# Editing a minibinder against ribosomal protein bS6

The starting design was a 79-residue minibinder that laid its third helix across the beta sheet of small ribosomal subunit protein bS6, from an Acidobacteriota bacterium. All structures and binding outcomes described here were computed, not measured.

Target sequence: MLMKTYEVMFIIIPNAAEEEIDKVIGQMEAGVKSMQGEVVSVEKMGKRKLAYRIGKFEEGFYVLFNIKANGEVVKEFERRLRVADSVLRYITVRVDKALKRVEKVKAIRLKKVRRKSRGVQPEATATGI

Starting binder: GESFAELFARIFKERAKNAKSPEELLEAAKEALKETFREMKRRGEEFSRKEKIYQMLQVVAPYEKAAGETFDFSNFYYQ

Predicted starting complex, target first:
């Protein structure tokens, strides 16, 4: 099974007690681990205003999960969020491709800088034709 | 001045005016996000990855949920 890196942000109803928030977080963590996924981090971002009202709610409690998991784990994670009464909305973002692309661009830029700034080194070691 | 959500709403309204399906709405939302982040950057506002996800959740999550797709936002971060 291939593991990918995902960030999932979700909003809990603003009147949920801290105990309910911690319960939801704990259940989501346990679900990921039981399916052989990894919870990299969990961040309680706190209460924030919503850009648009959801039902009667004008704010919500934001939580961010960073997980390493396969697609089946993510699908189950989302299913549980969809059916949870205390969860207003969620979004899943896959971030591993973005991280690899950034590292590739940085490597290309570093090579250009080294060739321009080092008159004595790199072309001999390149041996590229 | 104009908030991220206000700018997105204006751009999305134009891009989605002829959308006829959930899939077309999702594509319009993705393009509107791309343009909104670019315009905010042009106005001197930069967002961390966490802040970008937060803004996306505010404005596009209903369309992602309706379409049943997990967004791949790698292309939004590095254009």
């Amino acid at each position: 099974m291939l593991m990918k890196t995902y960030e999932v942000m979700f909003i809990i109803i603003p009147n949920a007690a801290e105990e309910e928030i911690d319960k939801v977080i704990g259940q989501m963590e346990a679900g990921v681990k039981s399916m052989q996924g990894e919870v990299v981090s969990v961040e309680k971002m706190g209460k924030r205003k919503l850009a648009y009202r959801i039902g009667k709610f004008e704010e919500g409690f934001y939580v961010l999960f960073n997980i390493k998991a396969n697609g089946e784990v993510v699908k189950e994670f989302e299913r549980r969020l969809r059916v949870a009464d205390s969860v207003l909305r969620y979004i899943t973002v896959r971030v591993d491709k973005a991280l690899k692309r950034v590292e590739k661009v940085k490597a290309i830029r570093l090579k250009k800088v080294r060739r321009k700034s080092r008159g004595v080194q790199p072309e001999a070691t390149a041996t590229g034709i | 001045g104009e908030s991220f959500a206000e700018l997105f709403a204006r751009i999305f309204k134009e891009r989605a005016k002829n959308a006829k399906s959930p899939e077309e709405l999702l594509e319009a939302a993705k393009e509107a996000l791309k343009e909104t982040f670019r315009e905010m950057k042009r106005r001197g506002e930069e967002f961390s990855r966490k802040e970008k996800i937060y803004q996306m959740l505010q404005v596009v999550a209903p369309y992602e949920k309706a379409a049943g797709e997990t967004f791949d936002f790698s292309n939004f971060y590095y254009q």

At the center of the interface, binder I53, Y54, M56 and L57 covered a largely nonpolar patch that included target M9, I11, Y62, I91 and V93. Binder R49 and K50 formed salt bridges with target E7 and E43, respectively, and binder Q58 hydrogen-bonded to target Y62 and the backbone of target A51. Beyond the helix, the binder's tail ran past target T92, K97 and A98. Each candidate was made from the parent, the best design up to that point, and edited positions always refer to the binder.

## The helix across the sheet

Candidate 1 changed K to E at position 65, where the lysine had rested against target R82. The edit was computed to be favorable. The glutamate found no lasting partner, so the benefit may have come from removing a positive charge beside an arginine.

This design became the parent. In its model, binder P62 lay against target Y52, and the tail formed hydrogen bonds with target T92 and R94.

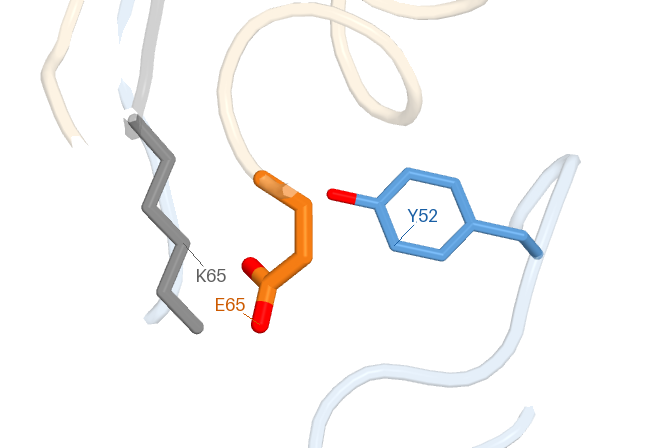
K to E at position 65 near target Y52, with the old binder laid onto the new pose, the old side chain gray, the new one orange and the target residue blue. The close-ups each come from a single predicted structure, whose polar contacts are dashed; only those that persist from model to model count as bonds in the text.

Candidate 2 combined L to F at position 57, E to F at position 65 and Y to K at position 77. The leucine had occupied the central patch, the glutamate had been free, and the tyrosine had touched target R94 and K97. The candidate was predicted to bind worse. Binder F57 additionally reached target F10, but the binder moved and its K77 made no stable contact. Central crowding or a loosened tail could each have been responsible.

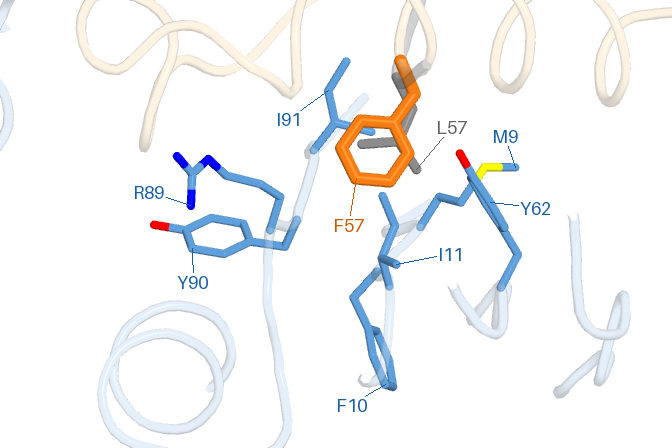
L to F at position 57 among target M9, F10, I11, Y62 and I91, with the old binder laid onto the new pose.

Candidate 3 changed Y to I at position 54, whose ring had lain against target M9, R48 and Y62. It came out behind in the prediction. The isoleucine touched target M9 and M45, and binder M56 left target V93. In this parent, the shorter side chain apparently did not make up for the surface the ring had covered.

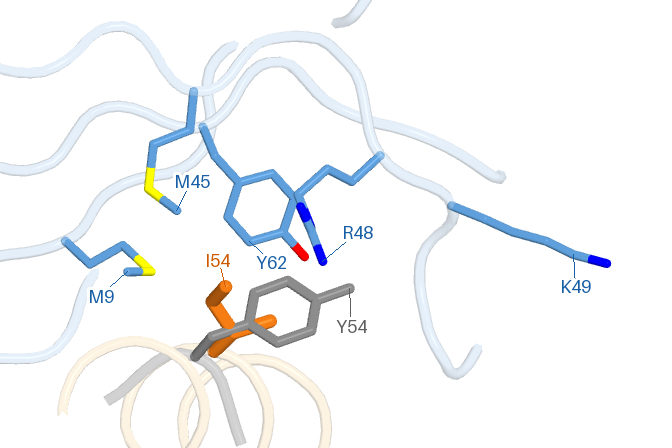
Y to I at position 54, with target M9, M45, R48 and Y62.

Candidate 4 changed Q to D at position 58, where the amide had linked target Y62 and the backbone of target A51. Binding was predicted to be weaker. Aspartate kept the bond to the tyrosine but lost the one to the backbone, probably because a carboxylate has no hydrogen to donate to a carbonyl.

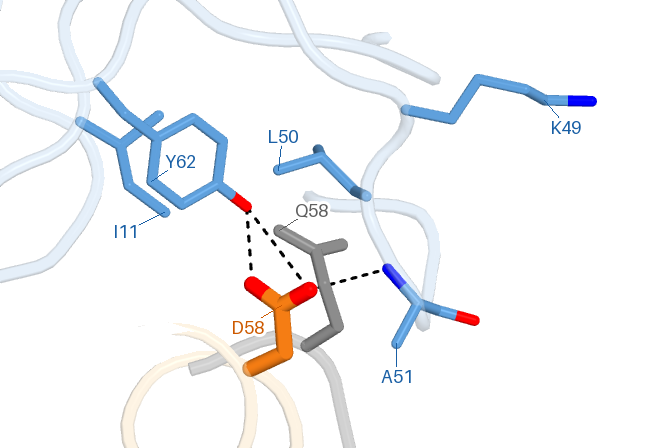
Q to D at position 58, beside target A51 and Y62.

Candidate 5 carried R to K at position 49, M to E at position 56 and A to I at position 61. The arginine had contacted target E7 and V95, the methionine target I91 and V93, and the alanine target Y52 and R89. The set was computed to be strongly unfavorable, and the binder could not be placed reliably. Putting a charge on nonpolar surface was a plausible cause, though no edit was isolated.

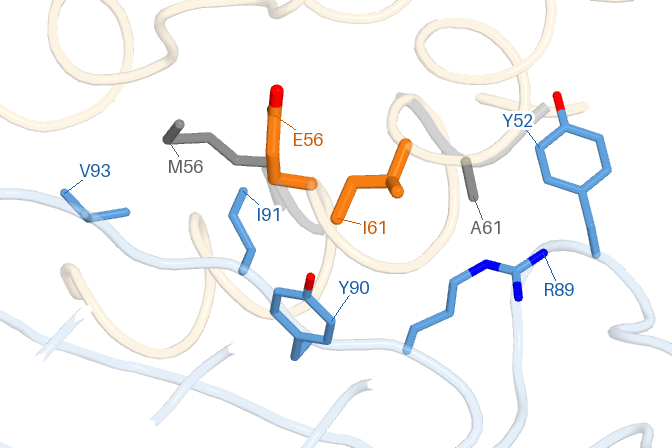
A to I at position 61 and M to E at position 56, with target Y52, R89, I91 and V93.

Candidate 6 made three edits: R to Y at position 38, K to N at position 50 and Y to F at position 78. The arginine, in the second helix, had no regular target partner; the lysine had touched target E43, M45 and L64, and the tyrosine target V93. The prediction put this candidate behind the parent. Binder Y38 stayed free and F78 kept the tyrosine's contact, while N50 replaced the salt bridge to target E43 with a hydrogen bond, perhaps the costly exchange.

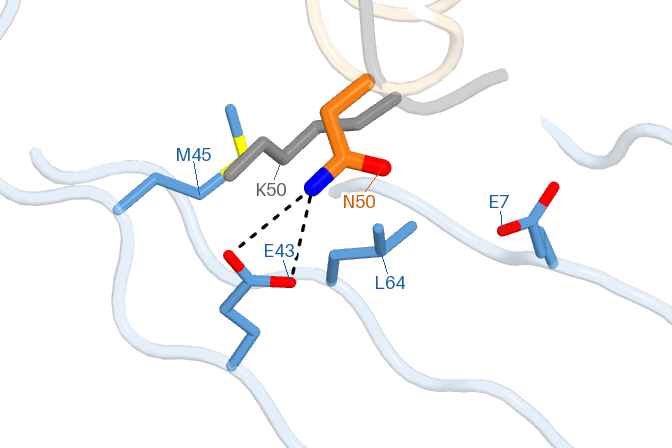
K to N at position 50, near target E43, M45 and L64.

Candidate 7 changed Q to E at position 58, the glutamine bonded to target A51 and Y62. It was predicted to bind far more weakly, and no dependable bound arrangement emerged. Glutamate nearly matches glutamine in shape, so the added charge or missing donor was the likely problem, as with aspartate.

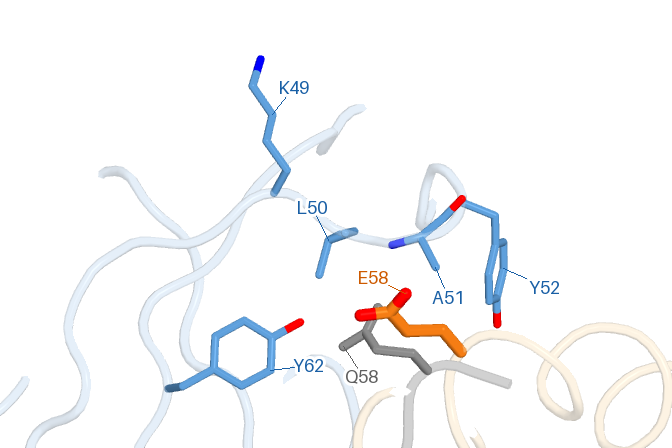
Q to E at position 58, laid onto the parent's pose near target A51, Y52 and Y62.

## The tail and the ends of the helix

Candidate 8 joined K to G at position 50, P to F at position 62 and S to K at position 74. The lysine had paired with target E43, the proline had touched target Y52, and the serine had shared a backbone hydrogen bond with target T92. The result came out far behind in the prediction. In the repositioned binder, F62 still met target Y52, but G50 only grazed the sheet and K74 came away. Loosening both helix and tail may explain the size of the loss.

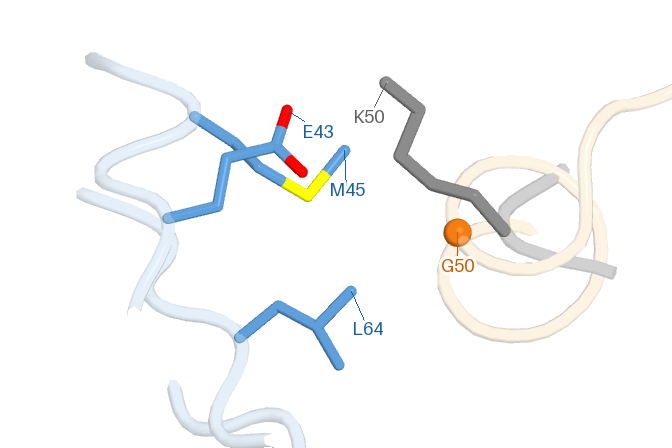
K to G at position 50, with target E43, M45 and L64.

Candidate 9 changed only S to A at position 74, opposite target T92. The edit was computed to be unfavorable. Alanine merely brushed target R94, and the backbone bond disappeared. Since alanine has the same backbone groups, the serine hydroxyl may have helped hold the tail in a shape suited to pairing.

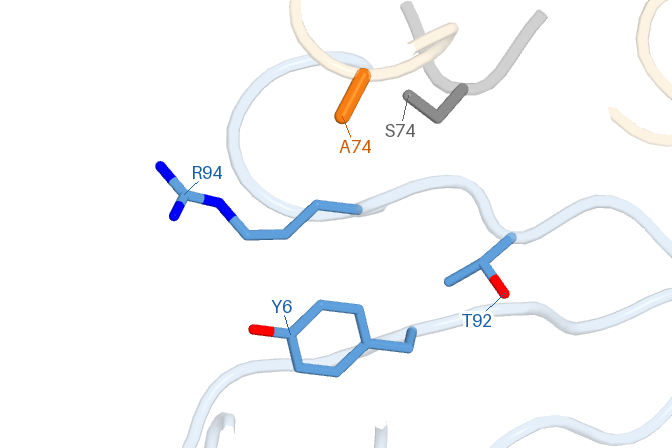
S to A at position 74, near target Y6, T92 and R94.

Candidate 10 changed F to W at position 76, whose backbone had bonded to that of target R94. It was predicted to bind worse. The binder settled differently and the tryptophan held no lasting contact, suggesting that the larger ring disturbed the tail's alignment with the strand.

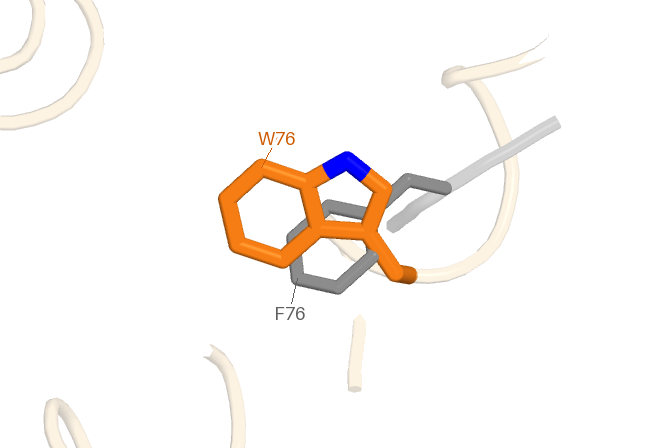
F to W at position 76, with the old binder laid onto the new pose and no target residue close enough to draw.

## The central patch and its rim

Candidate 11 combined Y to M at position 54, Q to D at position 58 and E to A at position 65. The tyrosine had touched target M9, R48 and Y62, the glutamine target A51 and Y62, and the glutamate nothing consistently. Predicted binding was weaker. Methionine kept the ring's partners and alanine stayed free, but aspartate again lacked the backbone bond, a likely contributor given candidate 4.

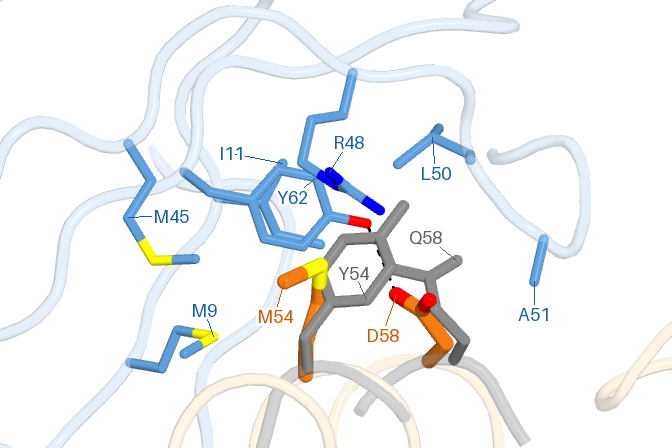
Q to D at position 58 and Y to M at position 54, with target M9, R48, A51 and Y62.

Candidate 12 replaced the same residues, starting from the same contacts: Y to W at position 54, Q to E at position 58 and E to N at position 65. It fell far behind in the prediction and gave no trustworthy placement. Binder E58 alone had done likewise, so little could be inferred about the other edits.

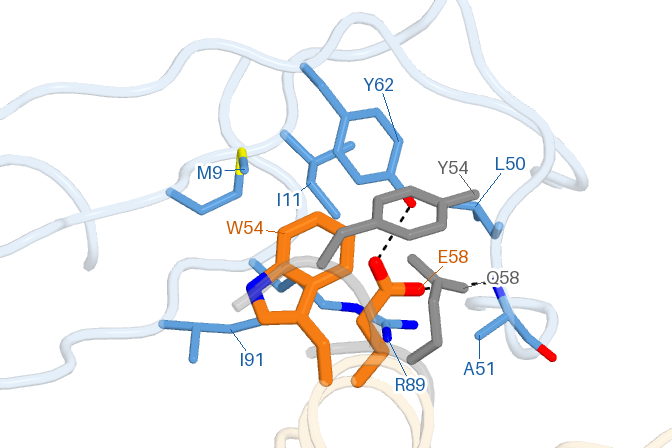
Q to E at position 58 and Y to W at position 54, with target M9, I11, A51 and Y62.

Candidate 13 changed I to L at position 53, which had nestled among target E7, M9, L64, I91 and V93. The edit was computed to be strongly unfavorable. Leucine lost target E7 and L64, and the binder shifted. These side chains differ in branching rather than size, so the site appeared to select for shape as well as hydrophobicity.

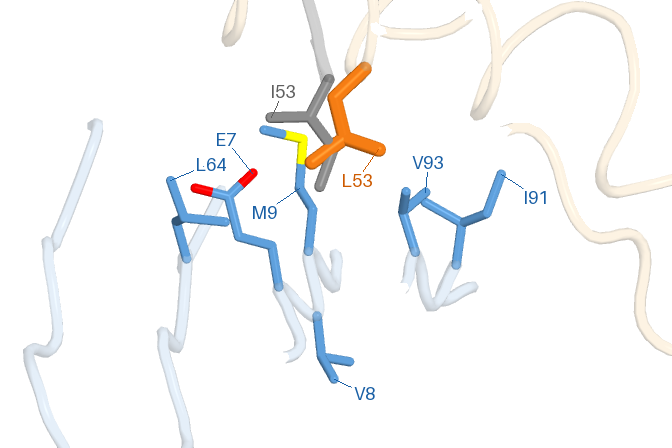
I to L at position 53, among target E7, M9, L64, I91 and V93.

Candidate 14 changed R to Y at position 49, where the arginine had paired with target E7 and leaned on target V95. It was predicted to bind much worse. Tyrosine touched both residues but could not form the salt bridge, and the binder moved. The charge pair probably helped fix the helix in place.

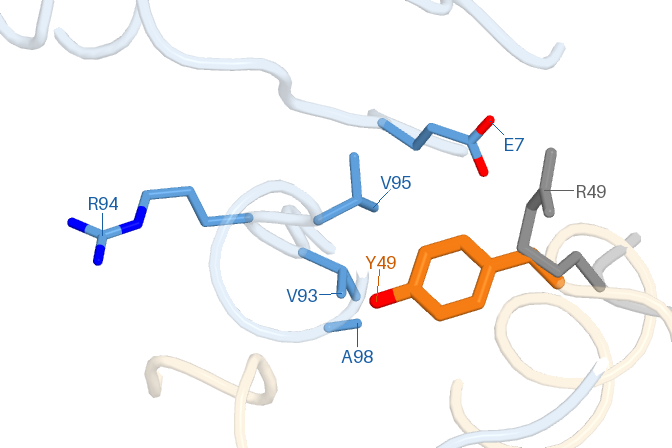
R to Y at position 49, beside target E7 and V95.

## The tail and the neighboring helix face

Candidate 15 changed S to D at position 74, the backbone partner of target T92. Far weaker binding was predicted. The aspartate lost hold of the target and the binder was displaced. Like alanine and lysine, it did not preserve the pairing, consistent with a structural role for serine.

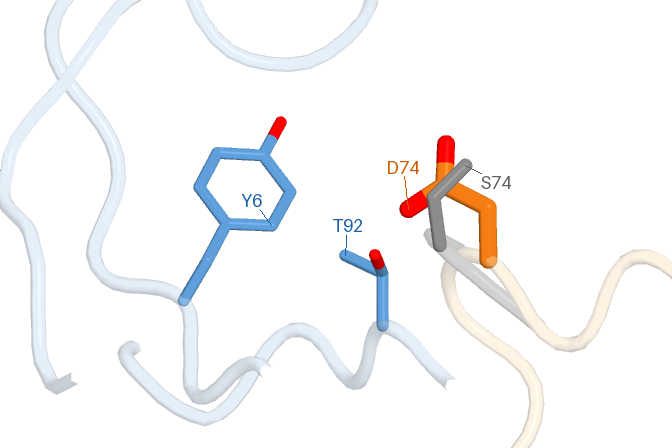
S to D at position 74, near target Y6 and T92.

Candidate 16 carried K to M at position 50, V to G at position 60 and F to V at position 73. The lysine had bridged to target E43, the valine had no persistent contact, and the phenylalanine had touched target I91. Together the edits were computed to be highly unfavorable, leaving the binder's position uncertain. A lost charge, a helix-loosening glycine and a smaller tail residue could all have contributed.

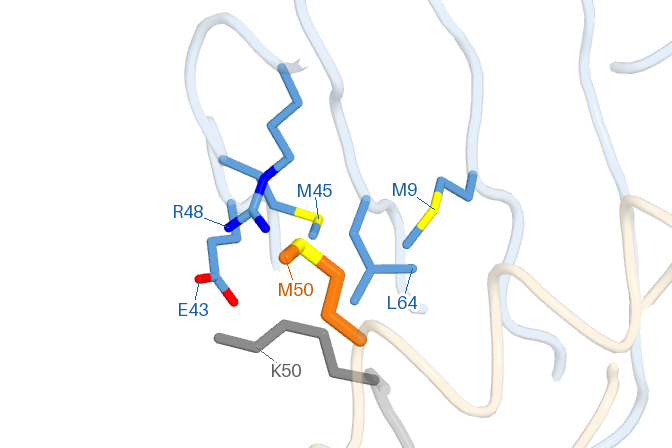
K to M at position 50, laid onto the parent's pose near target E43, M45 and L64.

Candidate 17 combined Y to I at position 54, V to L at position 60 and Y to E at position 77. Binder Y54 had touched target M9, R48 and Y62, binder V60 had no regular partner, and binder Y77 had contacted target R94 and K97. The candidate was predicted to bind far more tightly, and all three edits were kept.

Binder I54 touched only target M9, and binder L60 skimmed target I91. Binder E77 lay against target R94 and K97 and hydrogen-bonded to the latter's backbone, though it also approached the like charge of target D96. Binder Q58 switched its backbone partner from target A51 to K49, the backbone of binder A61 bonded to target R89, and binder F76 gained contact with target V93. Because the edit at position 54 had been unfavorable alone, the gain presumably depended on one or both of the others. An acid beside basic residues was a plausible contributor, but was never tested alone.

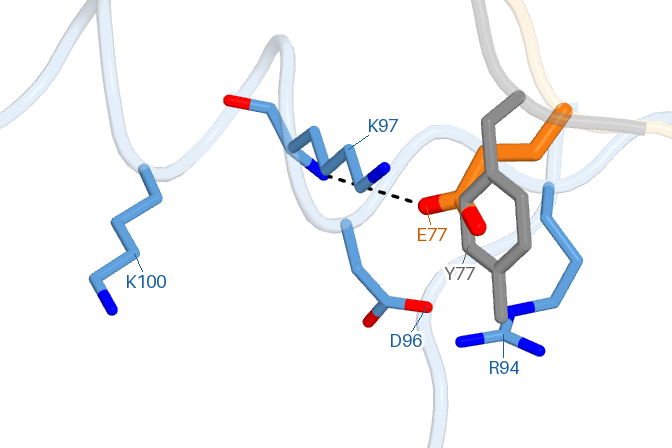
Y to E at position 77, with target R94, D96, K97 and K100.

## The whole interface

Candidate 17 was the best design overall, with a confidently modelled interface, and came out far ahead of the start in the prediction. It carried I54, L60, E65 and E77, and in its model binder E64 and E65 both formed salt bridges with target R89.

Final binder: GESFAELFARIFKERAKNAKSPEELLEAAKEALKETFREMKRRGEEFSRKEKIIQMLQVLAPYEEAAGETFDFSNFEYQ

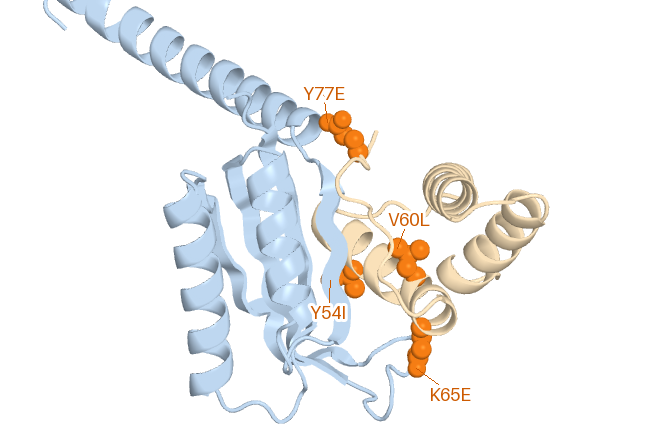
The final complex, with the target pale blue, the binder pale orange and side chains that differ from the start as orange spheres.

The predictions favored a nonpolar helix face over target M9, I91 and V93, with isoleucine specifically at binder position 53. Binder M56 and L57 completed that face, though they were edited only in combinations. Around it, the favored designs kept positive charges at positions 49 and 50, facing target E7 and E43, and a glutamine at 58 that could bond to the target's loop backbone. Position 54 depended on context, with isoleucine coming out ahead only alongside binder L60 and E77.

The predictions also favored glutamate over lysine at position 65, and a tail whose S74 and F76 paired with the backbones of target T92 and R94. They disfavored acids at 58 or 74, tryptophan at 76 and loss of the salt bridges at 49 and 50. Even near matches, such as leucine at 53 or alanine at 74, were predicted to weaken binding.